The starting design was a 63-residue minibinder that lay with its first two helices against a bacterial universal stress protein.

Target sequence: MQKILVAHDGSKSSDKALKKAVELAINFNASLTVLAVIPELYLTELTDIDRNRIFEALSRETTEAMEKIRKSLSGKSIEVKTLIRQGDPAEKILETAQKMKADLIVTGSHGRHGTKKFLLGSVSSKIVDYSKCPVLVVK

Starting binder: SEEEEKVRESFKKFLKLVLKEFKKKGKGGGSKEQLKIIEELIEQVEEDEEDKYLLKELKKFFK

In silico complex, binder last:
């Protein structure tokens, strides 16, 4: 296990996934790539100008969050990379995993509190269905 | 459920990946910290007999 990709969208489950991915990277001497995907906005009532303003705000917020993650991990003995992509989250996560030849994808479940059953969000479900490498789903 | 099955199957692929890497390293190639992480992950997944078997095999390589 040499290359770990973790998907991060700012949710609680994705924060837990990031924590677990860092723990794995440190203890298995793997590199860690943290990927955020900014979803495309298909709101027909918005102008192109309004869509661009929303996208720029999301991009700025995402960039700041990823820099905080990178800085918080700089004192640890792991190679960390942060990537930001735009598009369909599942598609970009799978694409990035294949391009980098990831050995493991780590993702949050969008899980429900207090249940023993696995409840996957649409993104996590697609990743599990279509990934060629192992996928670790964190609650 | 079908989604639970898919998650368990992907988790088994992860365990098999870890086992393959430690077989290359030989006995004592894993650490207590690595084993603890794997055991914690197994607790989050509904175990089946294959997961138990894979964990038993993995333990042969940890200190």
């Amino acid at each position: 296990m040499q290359k770990i990709l973790v998907a991060h969208d700012g949710s609680k489950s994705s924060d837990k996934a990031l924590k677990k991915a860092v723990e794995l990277a440190i203890n298995f001497n793997a590199s860690l790539t943290v990927l955020a995907v900014i979803p495309e906005l298909y709101l027909t009532e918005l102008t192109d100008i309004d869509r661009n303003r929303i996208f720029e705000a999301l991009s700025r917020e995402t960039t700041e969050a990823m820099e905080k993650i990178r800085k918080s991990l700089s004192g640890k003995s792991i190679e960390v990379k942060t990537l930001i992509r735009q598009g369909d989250p599942a598609e970009k996560i799978l694409e990035t995993a294949q391009k980098m030849k990831a050995d493991l994808i780590v993702t949050g479940s969008h899980g429900r509190h207090g249940t023993k059953k696995f409840l996957l969000g649409s993104v996590s479900s697609k990743i599990v269905d279509y990934s060629k490498c192992p996928v670790l789903v964190v609650k | 459920s079908e989604e639970e099955e898919k998650v368990r199957e992907s988790f088994k692929k992860f365990l098999k990946l870890v086992l393959k890497e430690f077989k290359k390293k030989g006995k004592g190639g894993g650490s207590k910290e690595q084993l603890k992480i794997i055991e914690e992950l197994i607790e989050q997944v509904e175990e089946d007999e294959e997961d138990k078997y894979l964990l038993k095999e993995l333990k042969k390589f940890f200190k």

The binder's first helix ran along the target's strand from Val135 to Val137 and the neighbouring loops. Its second rested against the target helix bearing Lys20, Leu24 and Phe28. All structures and effects here came from prediction and may not reflect real binding. Each step made replacements in the template, the best binder so far, and was compared with it.

## Step 1: Lys13 and Phe14

Leucine went in place of Lys13 and isoleucine in place of Phe14, first-helix residues that had rested on the target's Pro134 and on its Met1 and Leu104, respectively. The modelled interaction became much weaker, and the binder could not be placed reliably. Isoleucine may have lacked the ring's reach, though either replacement could have been responsible.

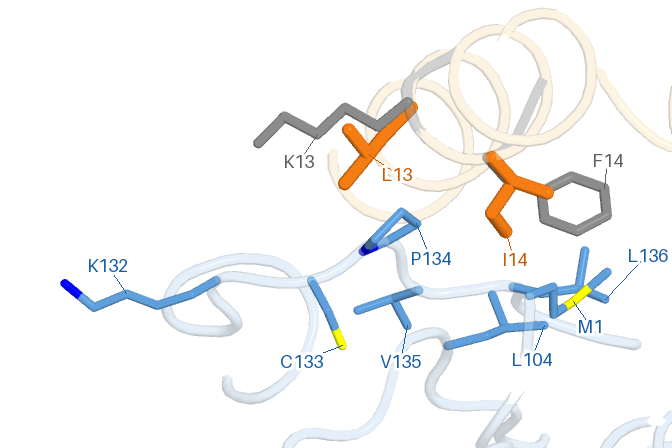
Leu13 and Ile14 on the earlier pose near target Met1, Leu104 and Pro134, with old side chains gray, new ones orange and target residues blue. The close-ups each come from a single predicted structure, whose polar contacts are dashed; the discussion ignores those that don't recur across predictions.

## Step 2: Ile42 and Gln44

The second helix took methionine in place of Ile42, which had no regular target contact, and glutamate in place of Gln44, which grazed the target's Phe118 and Lys139. The modelled interaction was essentially unchanged, so the template stayed. Met42 found no steady partner and Glu44 only brushed target Val138, probably too little to matter.

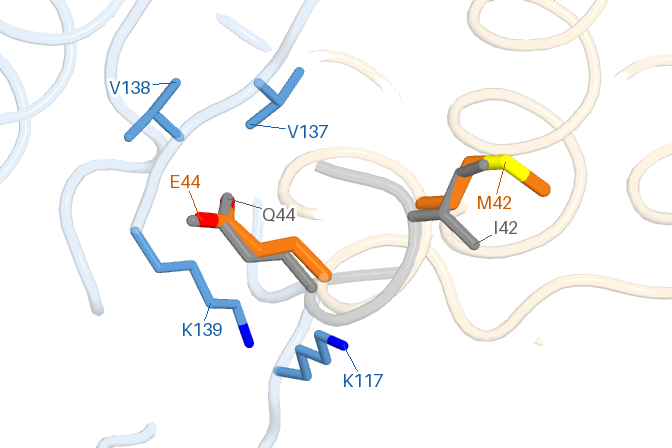
Met42 and Glu44 with target Lys117, Val138 and Lys139.

## Step 3: Phe11 and Glu21

Next came tryptophan in place of Phe11, which lay against target Leu136, and leucine in place of Glu21, which skimmed target Met1. This greatly weakened the modelled interaction and left the pose uncertain. The larger ring may not have fitted, but its effect was not tested alone.

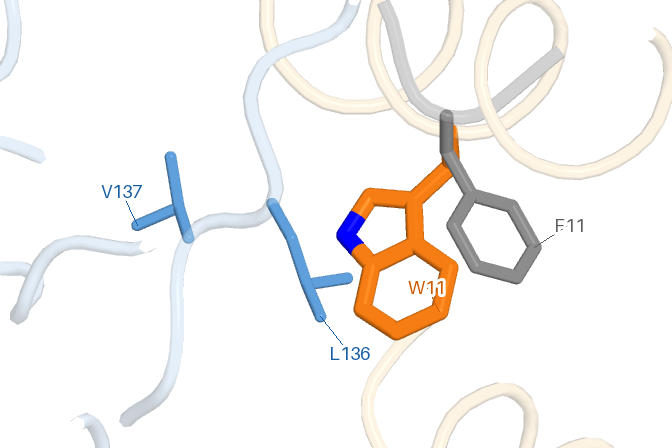
Tryptophan in place of Phe11, beside target Leu136 and Val137.

## Step 4: Phe11 and Phe22

Arginine in place of Phe11 was paired with glutamate in place of Phe22. These first-helix rings had covered the target's Leu136 and Phe28. The modelled interaction fell sharply, with no dependable pose. Charges were presumably poor partners for those oily surfaces.

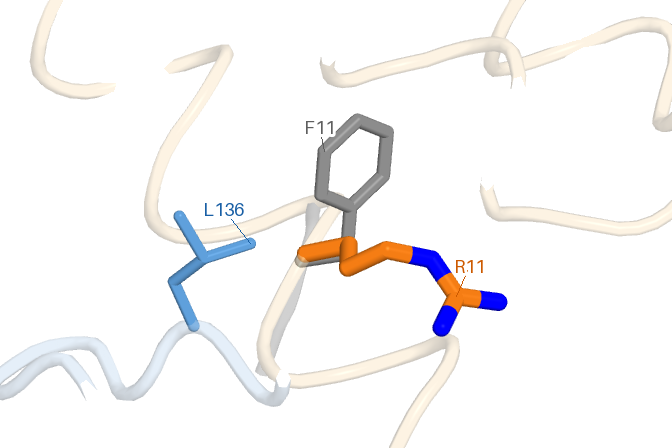
Arginine in place of Phe11, beside target Leu136.

## Step 5: Lys13 and Gln34

Glutamate went in place of Lys13, next to target Pro134, and tyrosine in place of Gln34, which had touched target Asn27 and Phe28 and hydrogen-bonded to Asn27's backbone. The result was a far weaker modelled interaction and no settled placement. Either the reversed charge or the loss of glutamine's amide could have explained it.

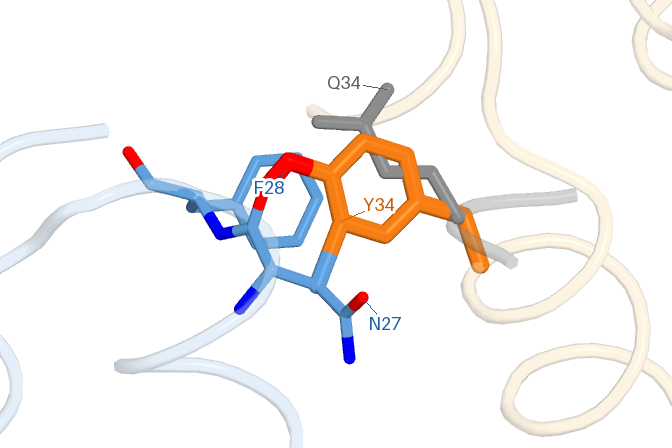
Tyrosine in place of Gln34, with target Asn27 and Phe28.

## Step 6: Gly30

A binder loop received asparagine in place of Gly30, which had no lasting target contact. The modelled interaction weakened and the pose became doubtful. Contacts offered no explanation; perhaps the loop needed glycine's flexibility.

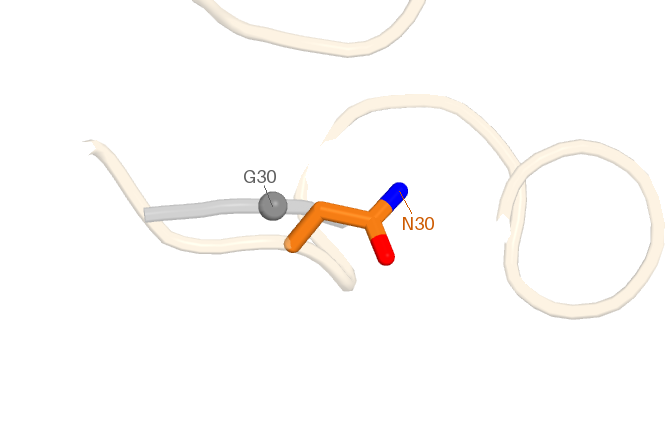
Asparagine in place of Gly30, with no target residue close enough to draw.

## Step 7: Glu3 and Glu21

Arginine went in place of both Glu3, which leaned on target Leu120, and Glu21, at the edge of target Met1. A weaker modelled interaction followed, without a reliable pose. One or both sites may have disfavored a long, positive side chain.

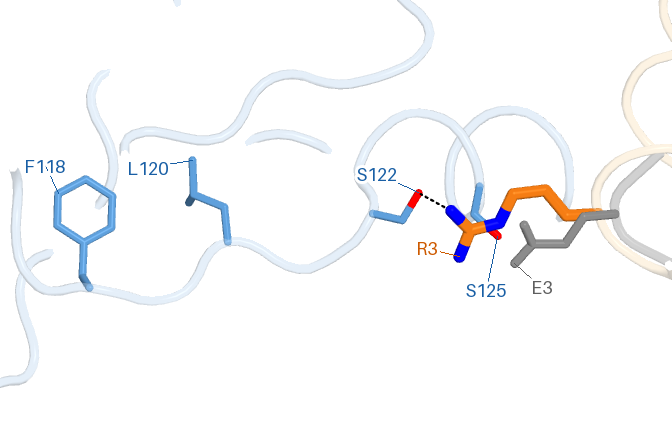
Arginine in place of Glu3, near target Phe118, Leu120 and Ser125.

## Step 8: Glu3

The only replacement was aspartate in place of Glu3, the neighbour of target Leu120. The modelled interaction grew stronger, and this became the template. Asp3 only brushed the target's Leu120 and Ser125, while the binder's Leu17 gained contact with target Pro134. The shorter acid may have let the first helix settle differently.

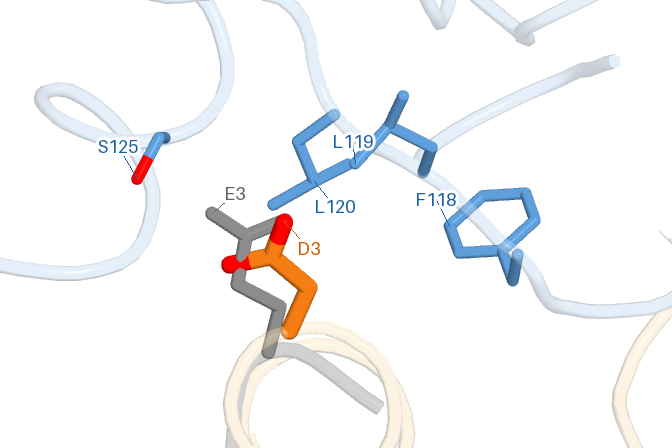
Aspartate in place of Glu3, near target Leu120 and Ser125.

## Step 9: Phe11

Here valine stood in place of Phe11, the ring against target Leu136. The modelled interaction was much weaker, and no trustworthy pose emerged. This lone replacement suggested that being hydrophobic was not enough. Together with the tryptophan and arginine variants, it pointed to a need for phenylalanine's size and shape.

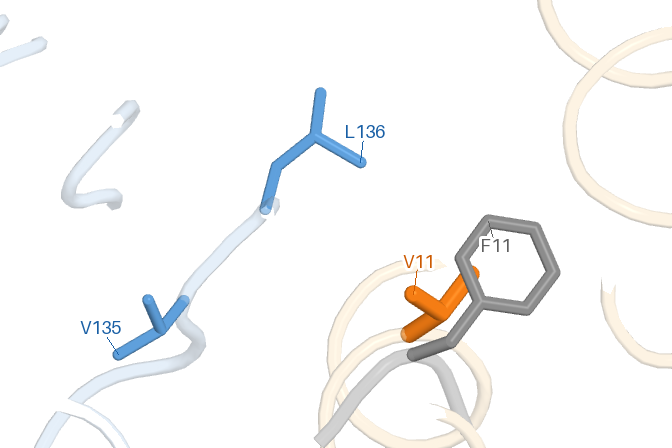
Valine in place of Phe11, with target Val135 and Leu136.

## Step 10: Glu21 and Ile37

Lysine went in place of Glu21, by now hydrogen-bonded to the backbone of target Met1, and proline in place of Ile37, which met target Glu23, Leu24 and Asn27. The modelled interaction dropped steeply, leaving the placement unresolved. Proline may have disrupted the second helix, and lysine could not accept a hydrogen bond as glutamate had.

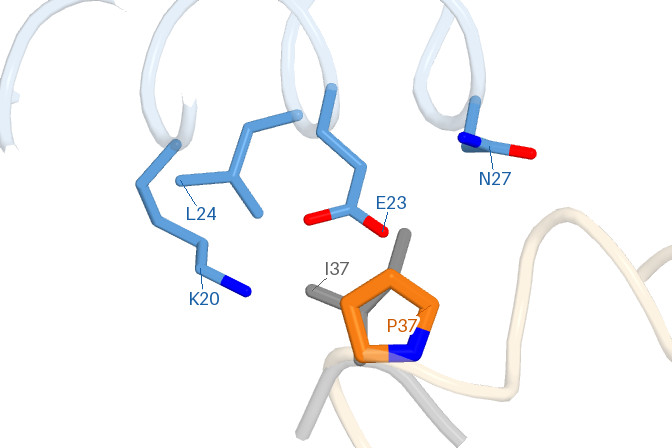
Proline in place of Ile37, laid onto the earlier pose near target Glu23, Leu24 and Asn27.

## Step 11: Gln34 and Glu40

This step put lysine in place of Gln34, the partner of target Asn27 and Phe28, and asparagine in place of Glu40, which formed a salt bridge with target Lys20 while sitting near the like-charged Glu23. The modelled interaction came out far weaker, its pose uncertain. Giving up either polar link might have outweighed any relief from repulsion.

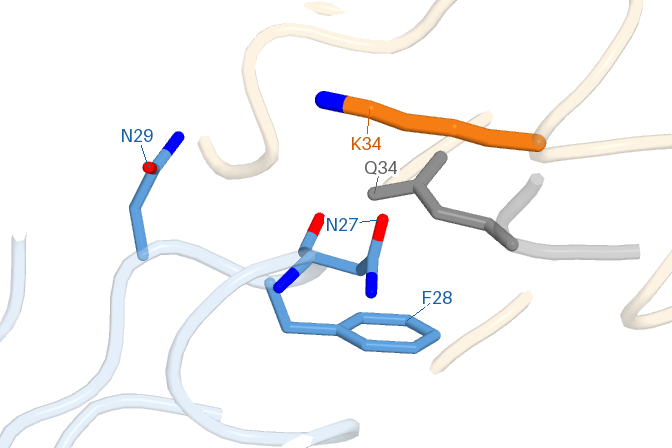
Lysine in place of Gln34, laid onto the earlier pose near target Asn27 and Phe28.

## Step 12: Ser10 and Leu41

Glutamine went in place of Ser10, which touched target Val135 and hydrogen-bonded to its backbone, and isoleucine in place of Leu41, which lay on target Lys20 and Leu136. The modelled interaction strengthened, and both joined the template.

Gln10 reached the backbones of target Val128 and Val135, while Ile41 added target Leu24. Elsewhere, the binder's Asp3 bonded to target Leu120's backbone, its Val45 met target Phe118, and its Lys6 shifted its packing from target Asp129 to Val128. Longer reach and a snugger hydrophobic fit may both have helped.

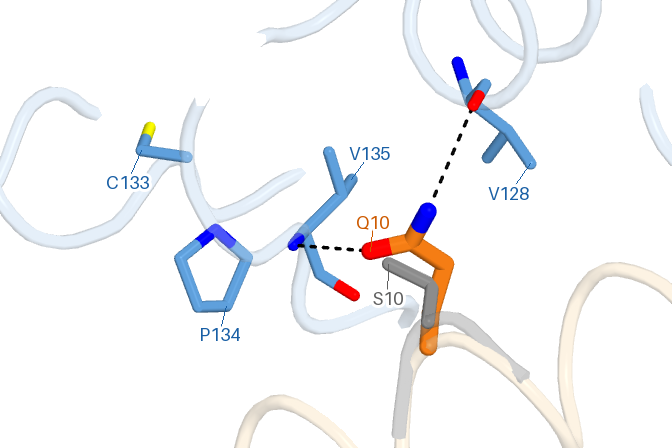
Glutamine in place of Ser10, with target Val128, Pro134 and Val135.

## Step 13: Glu43

The second helix took tyrosine in place of Glu43, which only grazed target Lys116. The modelled interaction weakened greatly. Tyr43 found no steady partner, and the binder lost Asp3's hydrogen bond to target Leu120 and Val45's contact with target Phe118. Attraction to the lysine-rich target loop may have mattered, though the slight original contact hardly explained so large an effect.

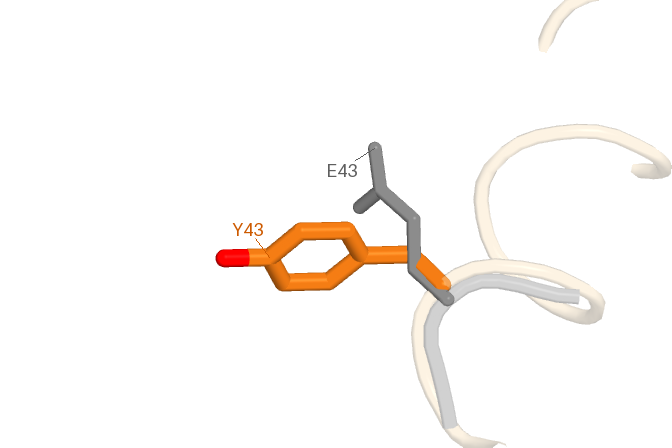
Tyrosine in place of Glu43, with no target residue near enough to show.

## Step 14: Lys13 and Phe14

Arginine went in place of Lys13, on target Pro134, and tyrosine in place of Phe14, on target Leu104. The modelled interaction was far weaker, and the binder had no convincing placement. Tyrosine's hydroxyl may have suited the hydrophobic site poorly, but this pair alone could not establish that.

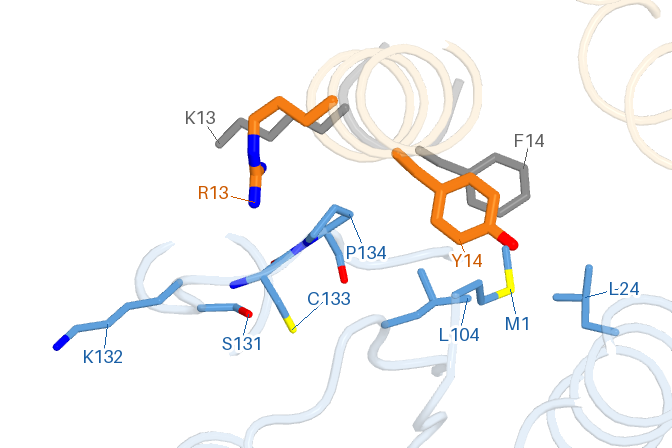
Arg13 and Tyr14 laid onto the earlier pose, near target Leu104, Cys133 and Pro134.

## Step 15: Lys13 and Leu55

Arginine in place of Lys13, beside target Pro134, now came with methionine in place of Leu55, a third-helix residue without steady target contact. A stronger modelled interaction made this the template.

Arg13 lay against target Cys133 and Pro134 and hydrogen-bonded to the backbones of Lys132 and Cys133, a role suited to its several donors. Met55 stayed off the interface. The binder's Gln44 gained contact with target Lys139 and its Val45 a backbone hydrogen bond to target Lys116, although its Gln10 lost the bond to target Val128. Arginine seemed the likelier contributor, casting suspicion on Tyr14 in the previous step.

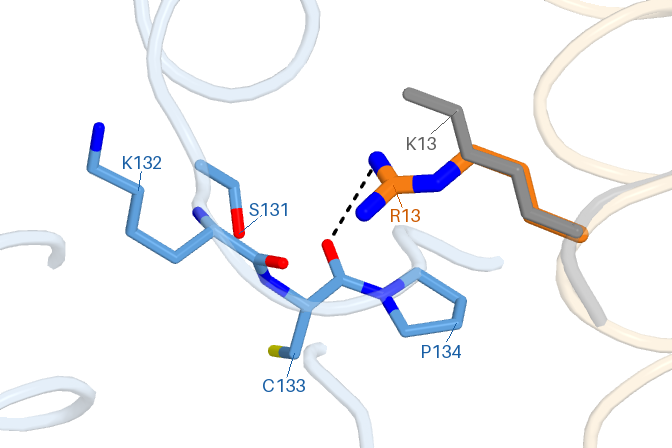
Arginine in place of Lys13, with target Lys132, Cys133 and Pro134.

## Step 16: Gln10 and Arg13

Serine went in place of Gln10, which touched target Val128 and Val135, and lysine in place of Arg13, which held the target's Lys132 to Pro134. Restoring these original residues weakened the modelled interaction. Ser10 kept only the bond to target Val135's backbone and Lys13 only the contact with target Pro134, suggesting that the pair's extra contacts had mattered.

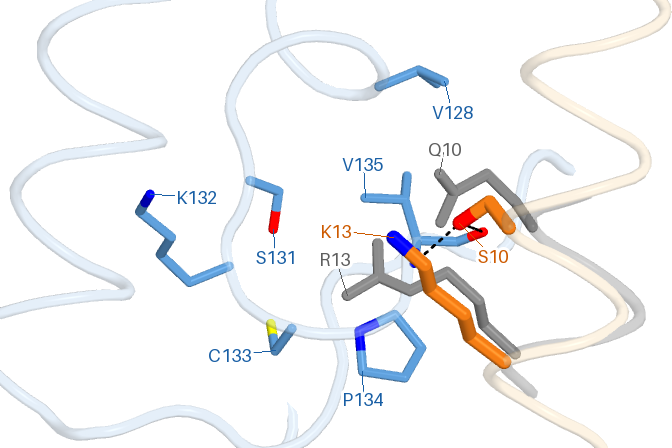
Ser10 and Lys13 with target Val128, Lys132, Cys133 and Val135.

## Step 17: Leu17 and Glu21

Phenylalanine went in place of Leu17, which rested on target Met1 and Pro134, and leucine in place of Glu21, bonded to target Met1's backbone. The modelled interaction became weaker. Phe17 met target Asp103 instead, Leu21 merely skimmed target Phe28, and the binder's links to target Lys139 and Lys116 loosened. Losing the hold on target Met1 was a plausible cause.

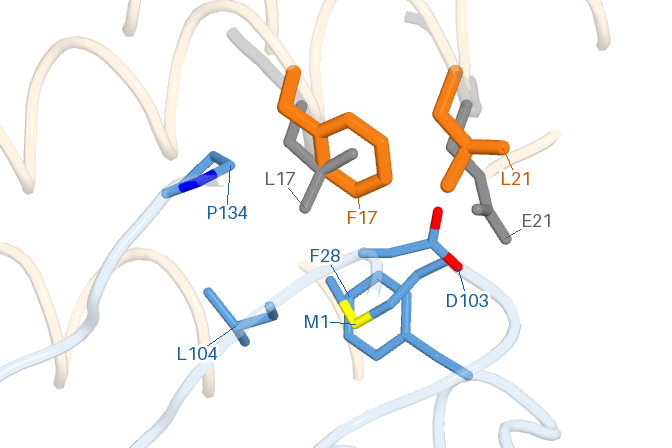
Phe17 and Leu21 with target Met1, Phe28, Asp103 and Pro134.

## The resulting design

The best design came from step 15 and carried Asp3, Gln10, Arg13, Ile41 and Met55. Its modelled interaction was far stronger than at the start, and its interface was predicted with confidence.

Final binder: SEDEEKVREQFKRFLKLVLKEFKKKGKGGGSKEQLKIIEEIIEQVEEDEEDKYLMKELKKFFK

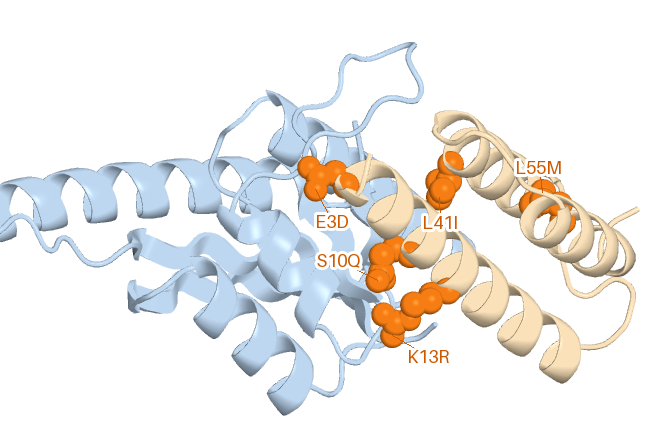
The final complex, with the target pale blue, the binder pale orange and side chains that differ from the start as orange spheres.

## What this target wanted

The predictions favored a hydrophobic centre: the binder's Phe11 on target Phe118 and Leu136, Phe14 on Leu104, and Leu17 on Met1 and Pro134. The binder's Phe22, Ile37, Ile38 and Ile41 covered the target helix around Leu24 and Phe28.

Around that centre, they favored polar side chains that reached the target's backbone: a short acid at binder position 3, glutamine at 10 and 34, arginine at 13 and glutamate at 21. The binder's Lys6 and Glu40 supplied salt bridges to target Asp129 and Lys20.

The replacements to avoid on their own evidence were valine at binder position 11, asparagine at 30 and tyrosine at 43, the last two despite little direct contact. Paired replacements also argued, less directly, against changing the binder's Phe14, Glu21 or Gln34, putting charges on the hydrophobic face, or placing proline in the second helix.